The starting design is a 92-residue minibinder directed at a nucleotidyltransferase from Megamimivirinae, of which the sequence below may be a single domain.

Target sequence: MSEREEILDFLFKNKSFIFGGYVYKYTIRGEETKDIDVAVPNYIFHKIFFELQNKYDCKLIRFHEKDGIKNVGMICHGQHFDLQDAKSVINLLANSNIELTRLVLVDRKKFAYLTNKGILNTTHSKIKQVKNNILQSKINNKNFKNDKHKIYFKDWEIC

Starting binder sequence: MELEAMLRIFLSTERSLEEYVEKFESGLYSIYDDDFEDYFFGVTKEEAEEYIKDFIRDFKEFLKKFFGITDEEELERLFGMTEEEKIEYLFR

This is the structural model for those sequences.
């Protein structure tokens, strides 16, 4: 098991989920990325931060905190992790007009789909529906205008 | 990106833990709702107690390592301070 996979399992075990481009690139295109966006609950943030530093040899490369909302960048053996406040991420994703941003990973092989009610949905048919909606949204060439997070998706060929 | 960043992470987590304890004591949280937020942030009483114990242990180690505070009486006073009081005490 790679160190990235170990780190991901640690994060999933600690009430965290992955969102953003890694989900899209990993789940749809089968591509690796340097950037992994992680939503971390605030009440366990210190534990995750310390374990990433001490057990996984991650280095702090960016820190921003305002009114208790954190955005923290760490690099772990060449992999960049962008740790963000989970409440802020949920609020942002649930209000996004771009369905791709609502698909998240809650385990290395388990997906969930965010709604305004926060309902988890991991069925293959829902994932396929979201993928089809993503392709239609891509035709419009939209950016994440309503999103405080910089989630950038590569252009796709419409298949 | 130093001691202050690490302290802010600890203090921000403390605020969240205090809010969480408040909800736990009031009975406002739920583990069995199918809400995505409740799924990730809902915790049992045992989990809450464990998080608080872990936080106290880790914060004491942080204070010992970076501020040299090892006196138990001083630590108890510090844990009893508000966030603003803690910041003023540590960075005066």
């Amino acid at each position: 098991m790679s160190e990235r996979e170990e780190i991901l399992d640690f994060l999933f075990k600690n009430k965290s989920f992955i969102f953003g481009g890694y989900v899209y690139k990993y789940t749809i295109r089968g591509e690796e990325t340097k950037d992994i966006d992680v939503a971390v609950p605030n009440y366990i943030f210190h534990k995750i931060f310390f374990e990433l530093q001490n057990k996984y040899d991650c280095k702090l490369i960016r820190f921003h905190e305002k009114d208790g909302i954190k955005n923290v960048g760490m690099i772990c053996h060449g992999q960049h992790f962008d740790l963000q406040d989970a409440k802020s991420v949920i609020n942002l994703l649930a209000n996004s007009n771009i369905e791709l941003t609502r698909l998240v990973l809650v385990d290395r092989k388990k997906f969930a789909y965010l709604t305004n009610k926060g309902i988890l949905n991991t069925t293959h048919s829902k994932i396929k529906q979201v993928k089809n909606n993503i392709l239609q949204s891509k035709i419009n060439n939209k950016n994440f205008k309503n999103d405080k997070h910089k989630i950038y998706f590569k252009d796709w060929e419409i298949c | 990106m130093e001691l202050e960043a690490m302290l802010r992470i600890f203090l921000s987590t403390e605020r969240s833990l205090e809010e969480y304890v408040e909800k736990f004591e009031s009975g406002l949280y739920s583990i069995y709702d199918d809400d995505f937020e409740d799924y990730f942030f809902g915790v049992t009483k045992e989990e809450a107690e464990e998080y608080i114990k872990d936080f106290i242990r880790d914060f004491k180690e942080f204070l010992k390592k970076f501020f040299g505070i090892t006196d138990e009486e001083e630590l108890e006073r510090l844990f009893g301070m508000t966030e603003e009081e803690k910041i003023e005490y540590l960075f005066r």

All structures and outcomes here are computed rather than measured, with the effect of each substitution inferred from the predicted interface.

The binder's first helix lies across an aromatic surface, where I9 meets target F45, H46, F49 and F63. Binder A5 and R8 also touch target F63, while binder M6 and F10 reach target F50. The following loop lays F36, F40 and F41 on a patch that includes target F17, P41 and I90. From the second helix, E47 pairs with target K15, Y51 rests on target Y43 and I44, and F55 and D58 meet target H46.

## Mutant 1

As far as binding the target goes, F40L+F41L+F55W is predicted to be highly detrimental. In the starting binder, F40 lies against target K15 and F17, F41 against target P41, A86 and I90, and F55 against target H46. The mutant cannot be placed reliably on the target. Smaller loop side chains or a bulkier ring at position 55 could each spoil the fit, but their effects are not separated.

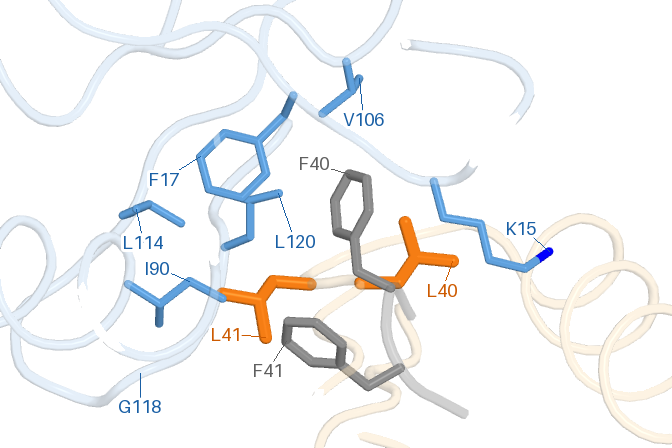
F40L+F41L near target K15, F17 and I90, with old side chains in gray, new ones in orange and target residues in blue. These views use one predicted model apiece and draw its polar contacts as dashes; a bond that most other predictions lack is treated as absent in the text.

## Mutant 2

Following L17I+F36K+F41L, the target is expected to be bound far worse than by the starting design. Binder L17 originally touches target Y43, and binder F36 covers target I90 and G118. No dependable complex emerges. Lysine seems poorly suited to that nonpolar patch, although the branched isoleucine in the helix or the loss of the binder's F41 ring may also matter.

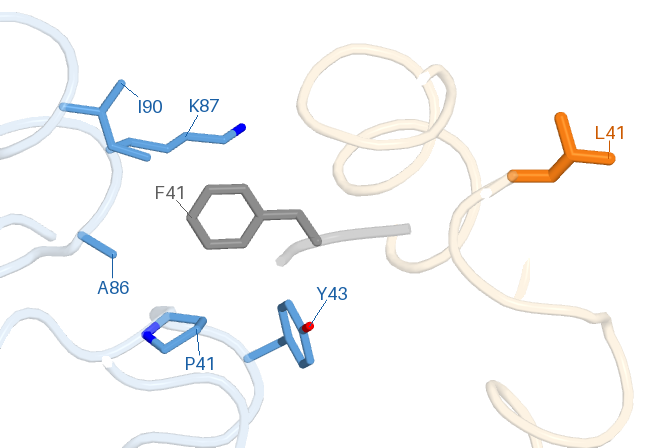
F41L, with the mutant laid onto the earlier pose, beside target P41, Y43, A86 and I90.

## Mutant 3

What F55M does to predicted binding is weaken it sharply. This single substitution in the second helix leaves the binding mode uncertain. A flexible methionine probably cannot reproduce the flat face that phenylalanine presents to target H46.

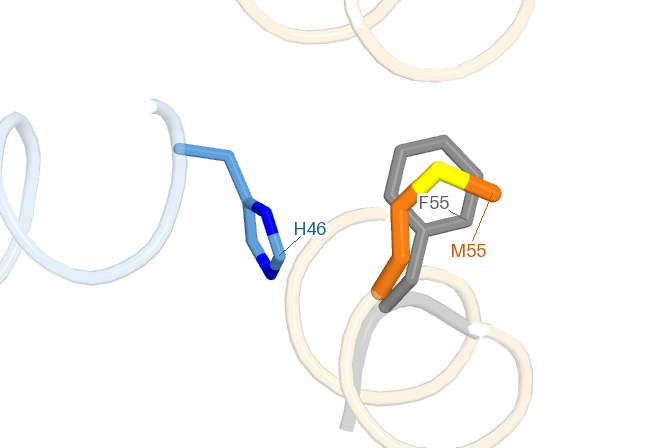
F55M beside target H46.

## Mutant 4

Mutant A5Q+L17Q+F41L is modelled as a severely compromised binder. Polar glutamines replace the side chains that touch target F63 and Y43, and the loop again loses a ring. With no credible placement, new contacts cannot be read. F41L recurs here, but always in company, so its own cost is unknown.

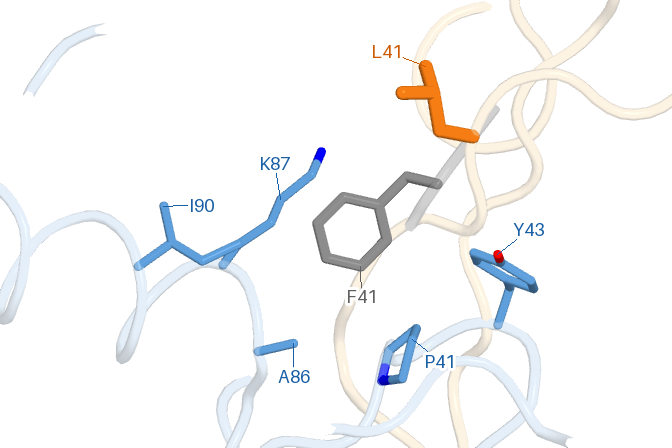
F41L, superimposed on the earlier pose, among target P41, A86, K87 and I90.

## Mutant 5

For binding to the target, A5Q alone is predicted to be strongly detrimental. Replacing the alanine next to target F63 is enough to leave the complex unresolved, even with binder L17 and F41 intact. A polar amide may sit poorly against that ring.

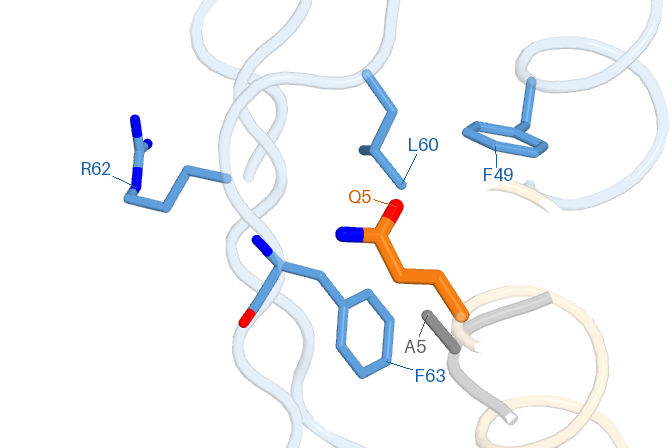
A5Q, with the mutant laid onto the earlier pose, near target F49, L60 and F63.

## Mutant 6

After I9L+F36A+D58Y, the target is expected to be held far less well than by the starting design. The substitutions reshape binder I9 within the target's aromatic cluster, remove a ring from target I90, and replace the aspartate that hydrogen-bonds to target H46. Any of these could explain why no clear binding mode remains.

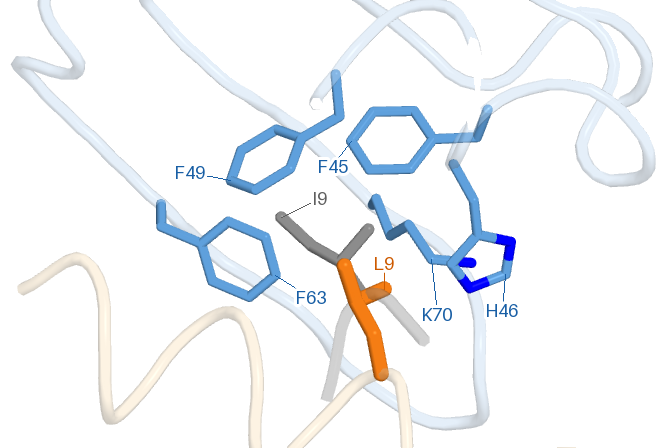
I9L among target F45, H46, F49 and F63.

## Mutant 7

The computed effect of K65Q is to weaken binding greatly. Binder K65, in the second helix, makes no persistent contact with the target, yet the mutant has no reliable placement. The contacts do not explain this result.

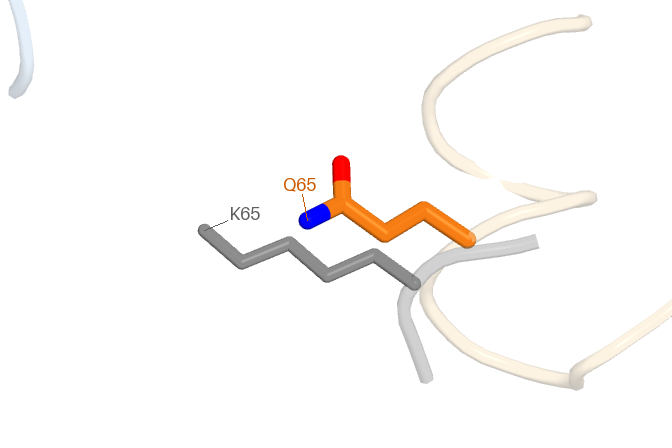
K65Q, superimposed on the earlier pose, with no target residue close enough to be drawn.

## Mutant 8

Mutant S12D+S16H+E37I behaves in the prediction as an improved binder. Binder S12 originally hydrogen-bonds to target N42 and K70. D12 instead forms a salt bridge with that lysine, despite lying near the like charges of target E65 and D85. Binder H16 stays against target N42 and Y43, exchanging the serine's hydrogen bond to the Y43 backbone for one to N42.

In the loop, E37 only grazes target K87 and I37 has no lasting contact, while elsewhere binder F62 now reaches target F50. The new charge pair and hydrogen bond plausibly contribute, although no substitution is isolated. All three are carried forward in the best design so far.

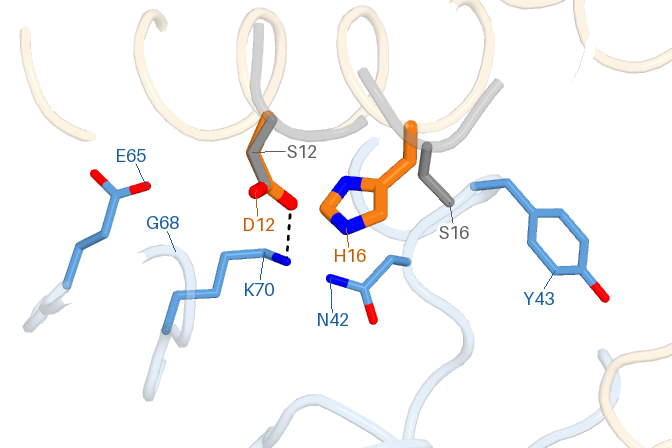
S12D+S16H near target N42, Y43, E65 and K70.

## Mutant 9

In terms of predicted binding, A5L+V43T+E47P is very detrimental. Binder position 5 moves from target F63 to L60, T43 loses the valine's contact with target Y43, and P47 gives up the salt bridge to target K15. Proline may also distort the second helix. The binder shifts: its M6 and I9 reach target L60, its M6 leaves target F49, its L17 leaves target Y43, and its H16 no longer hydrogen-bonds to target N42.

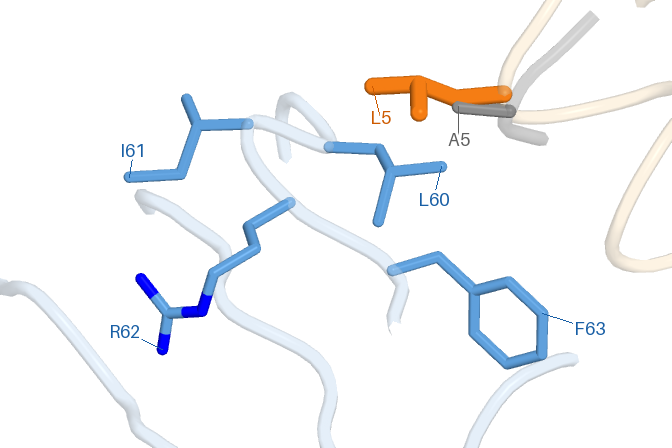
A5L, with the old binder laid onto the new pose, near target L60 and F63.

## Mutant 10

Following A5F, the target is predicted to be bound far worse than by the best design so far. Although binder A5 faces target F63, offering that ring an aromatic partner yields no trustworthy complex. A rigid phenyl group may be hard to accommodate where a methyl group already makes contact.

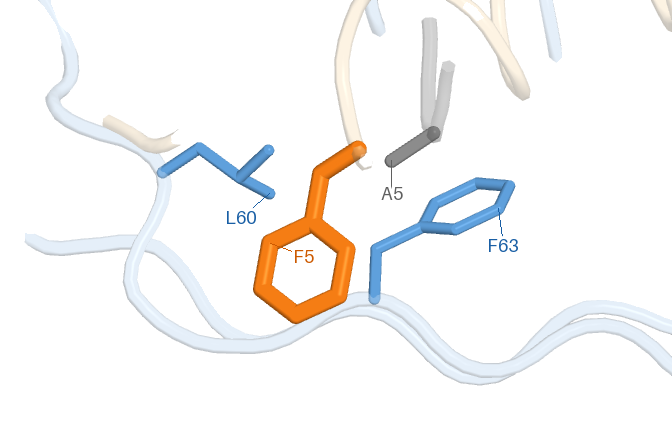
A5F beside target L60 and F63.

## Mutant 11

What H16D+I31V+I37E does to modelled binding is weaken it. Binder D16 still touches target N42 and Y43 but lacks the hydrogen bond to N42, and binder F62 parts from target F50. Loop positions 31 and 37 have no regular target contact before or after. This suggests that the histidine is useful, though indirect effects from the loop remain possible.

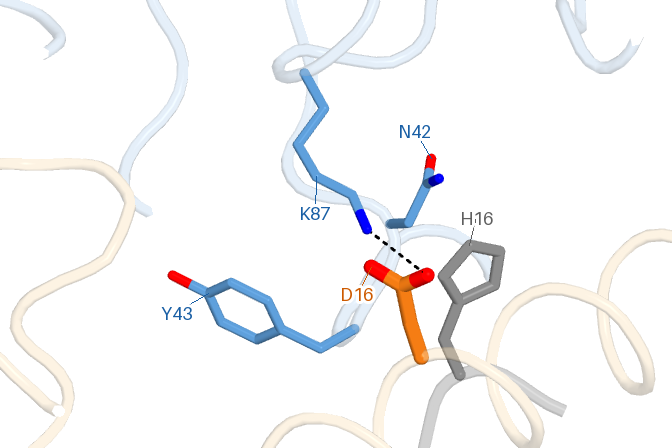
H16D near target N42, Y43 and K87.

## Mutant 12

Mutant A48L is predicted to be an improved binder. Neither alanine nor leucine at this second-helix position consistently touches the target, so the contacts offer no explanation. Leucine might improve packing within the binder, close to its interface residues E47 and Y51. A48L joins S12D+S16H+E37I in the best design so far.

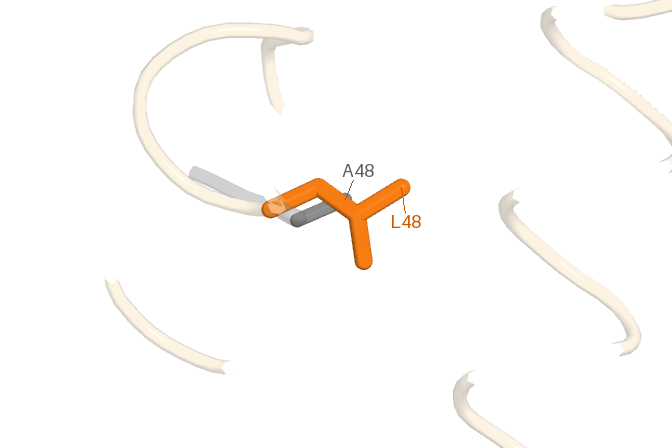
A48L, with no target residue near enough to be drawn.

## Mutant 13

As far as predicted binding goes, I9L is highly detrimental. Leucine retains contact with target F45, F49 and F63 but loses target H46. Binder H16 also loses its hydrogen bond to target N42, and binder E2 its contact with target L60. Because the two side chains are isomers, the site appears to select for shape as well as hydrophobicity.

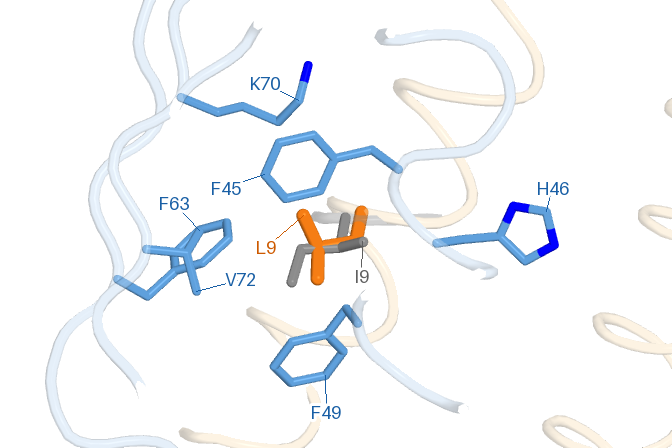
I9L surrounded by target F45, H46, F49, F63 and V72.

## Mutant 14

With A5S+F10H+F55Y, the target is expected to be bound much less well than by the best design so far. Each position keeps its partners: S5 meets target F63, H10 target H46 and F50, and Y55 target H46. Only the contact between binder E2 and target L60 disappears, which hardly explains so large a drop. All three substitutions add polar groups, which may be costly to bury.

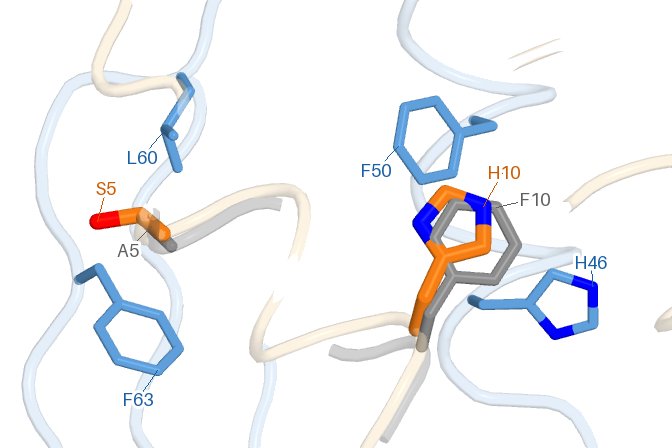
A5S+F10H near target H46, F50, L60 and F63.

## Mutant 15

The effect of A5R on computed binding is to leave it about as it is. Arginine keeps the contact with target F63. Binder T13 gains a contact with target I44 and binder F40 a backbone hydrogen bond to target Y43, while binder E2 leaves target L60. Arginine may lay its flexible stem on the ring and point its charge toward solvent. Size alone therefore cannot explain position 5, although the earlier substitutions there are made in different backgrounds. A5R is not carried forward.

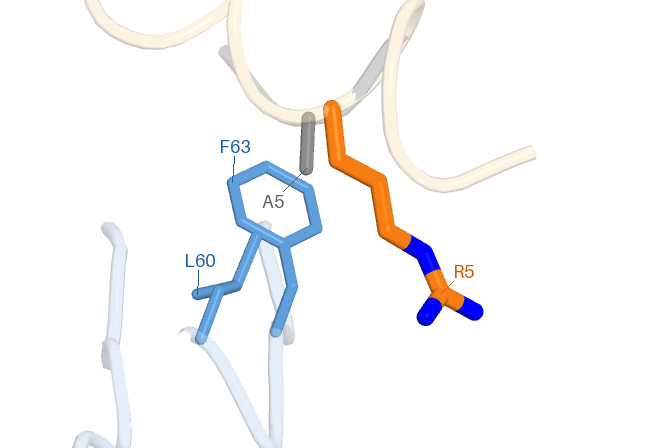
A5R beside target L60 and F63.

## Mutant 16

Mutant M6E+R8Q+F55W is modelled as a compromised binder. Binder E6 remains on target F49 and F50 and adds a hydrogen bond to target Q53. Binder Q8 still meets target F63, and binder W55 target H46. The new bond may not repay the cost of placing a carboxylate against aromatic rings, but the other substitutions could also be responsible.

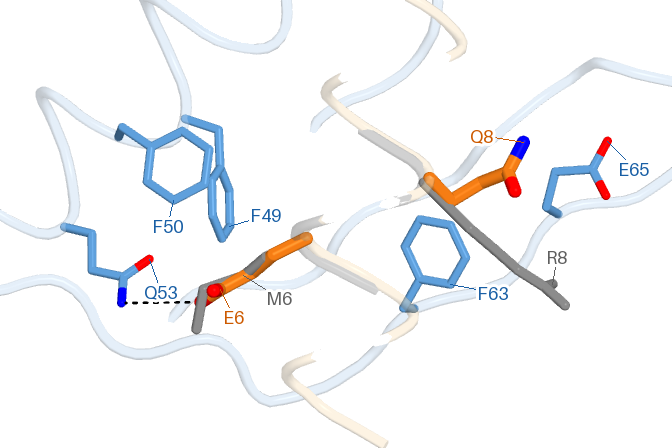
M6E+R8Q near target F49, F50, Q53 and F63.

## Mutant 17

For binding to the target, F41Y is predicted to be roughly neutral. In the best design so far, binder F41 nestles among target P41, Y43, A86 and I90. Tyrosine trades this packing for a backbone hydrogen bond to target Y43, and binder F40 loses touch with target I119. The gains and losses may offset one another, and the substitution is not retained.

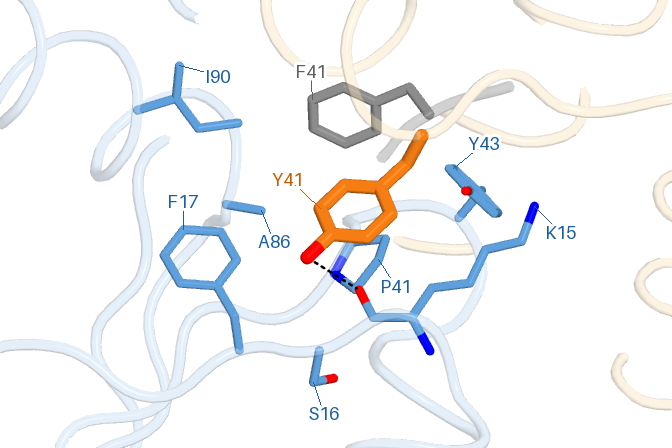
F41Y near target P41, Y43, A86 and I90.

## The resulting design

The best design overall carries S12D+S16H+E37I+A48L. It is predicted to bind far better than the starting design, and its interface is modelled with confidence.

Final binder sequence: MELEAMLRIFLDTERHLEEYVEKFESGLYSIYDDDFIDYFFGVTKEELEEYIKDFIRDFKEFLKKFFGITDEEELERLFGMTEEEKIEYLFR

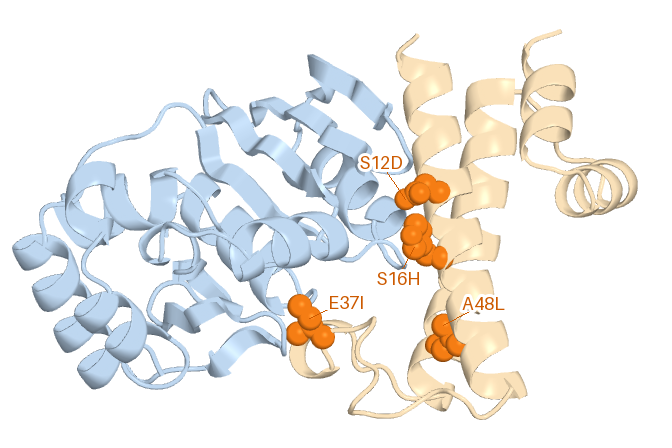
The whole final complex, with the target in pale blue, the binder in pale orange and the side chains that differ from the start as orange spheres.

The predictions favor a closely fitted nonpolar helix face against target F45, H46, F49, F50 and F63. Isoleucine at binder position 9 is central, flanked by M6 and F10. Position 5 accepts alanine or, in the final background, arginine. Target H46 is further enclosed by binder T13, D58 and F55, and no mutant replacing that phenylalanine matches its parent.

At the polar edge, the predictions favor aspartate at position 12 for target K70 and histidine at 16 for target N42, gained together with I37, which touches target I90 in the final complex. Binder E47 keeps its salt bridge to target K15, and binder L17, Y20 and Y51 gather around target Y43. The loop presents aromatic rings at positions 40 and 41, with tyrosine tolerated at 41, and leucine is preferred to alanine at 48 despite making no steady target contact.

The clearest substitutions to avoid are those predicted to weaken binding on their own: A5Q, A5F, I9L, F55M and the unexplained K65Q. With less certainty, because the evidence comes from combined substitutions, the predictions also disfavor trimming the loop's rings, placing proline at position 47, and adding charged or polar groups at positions 6 and 10, which face the target's aromatic surface.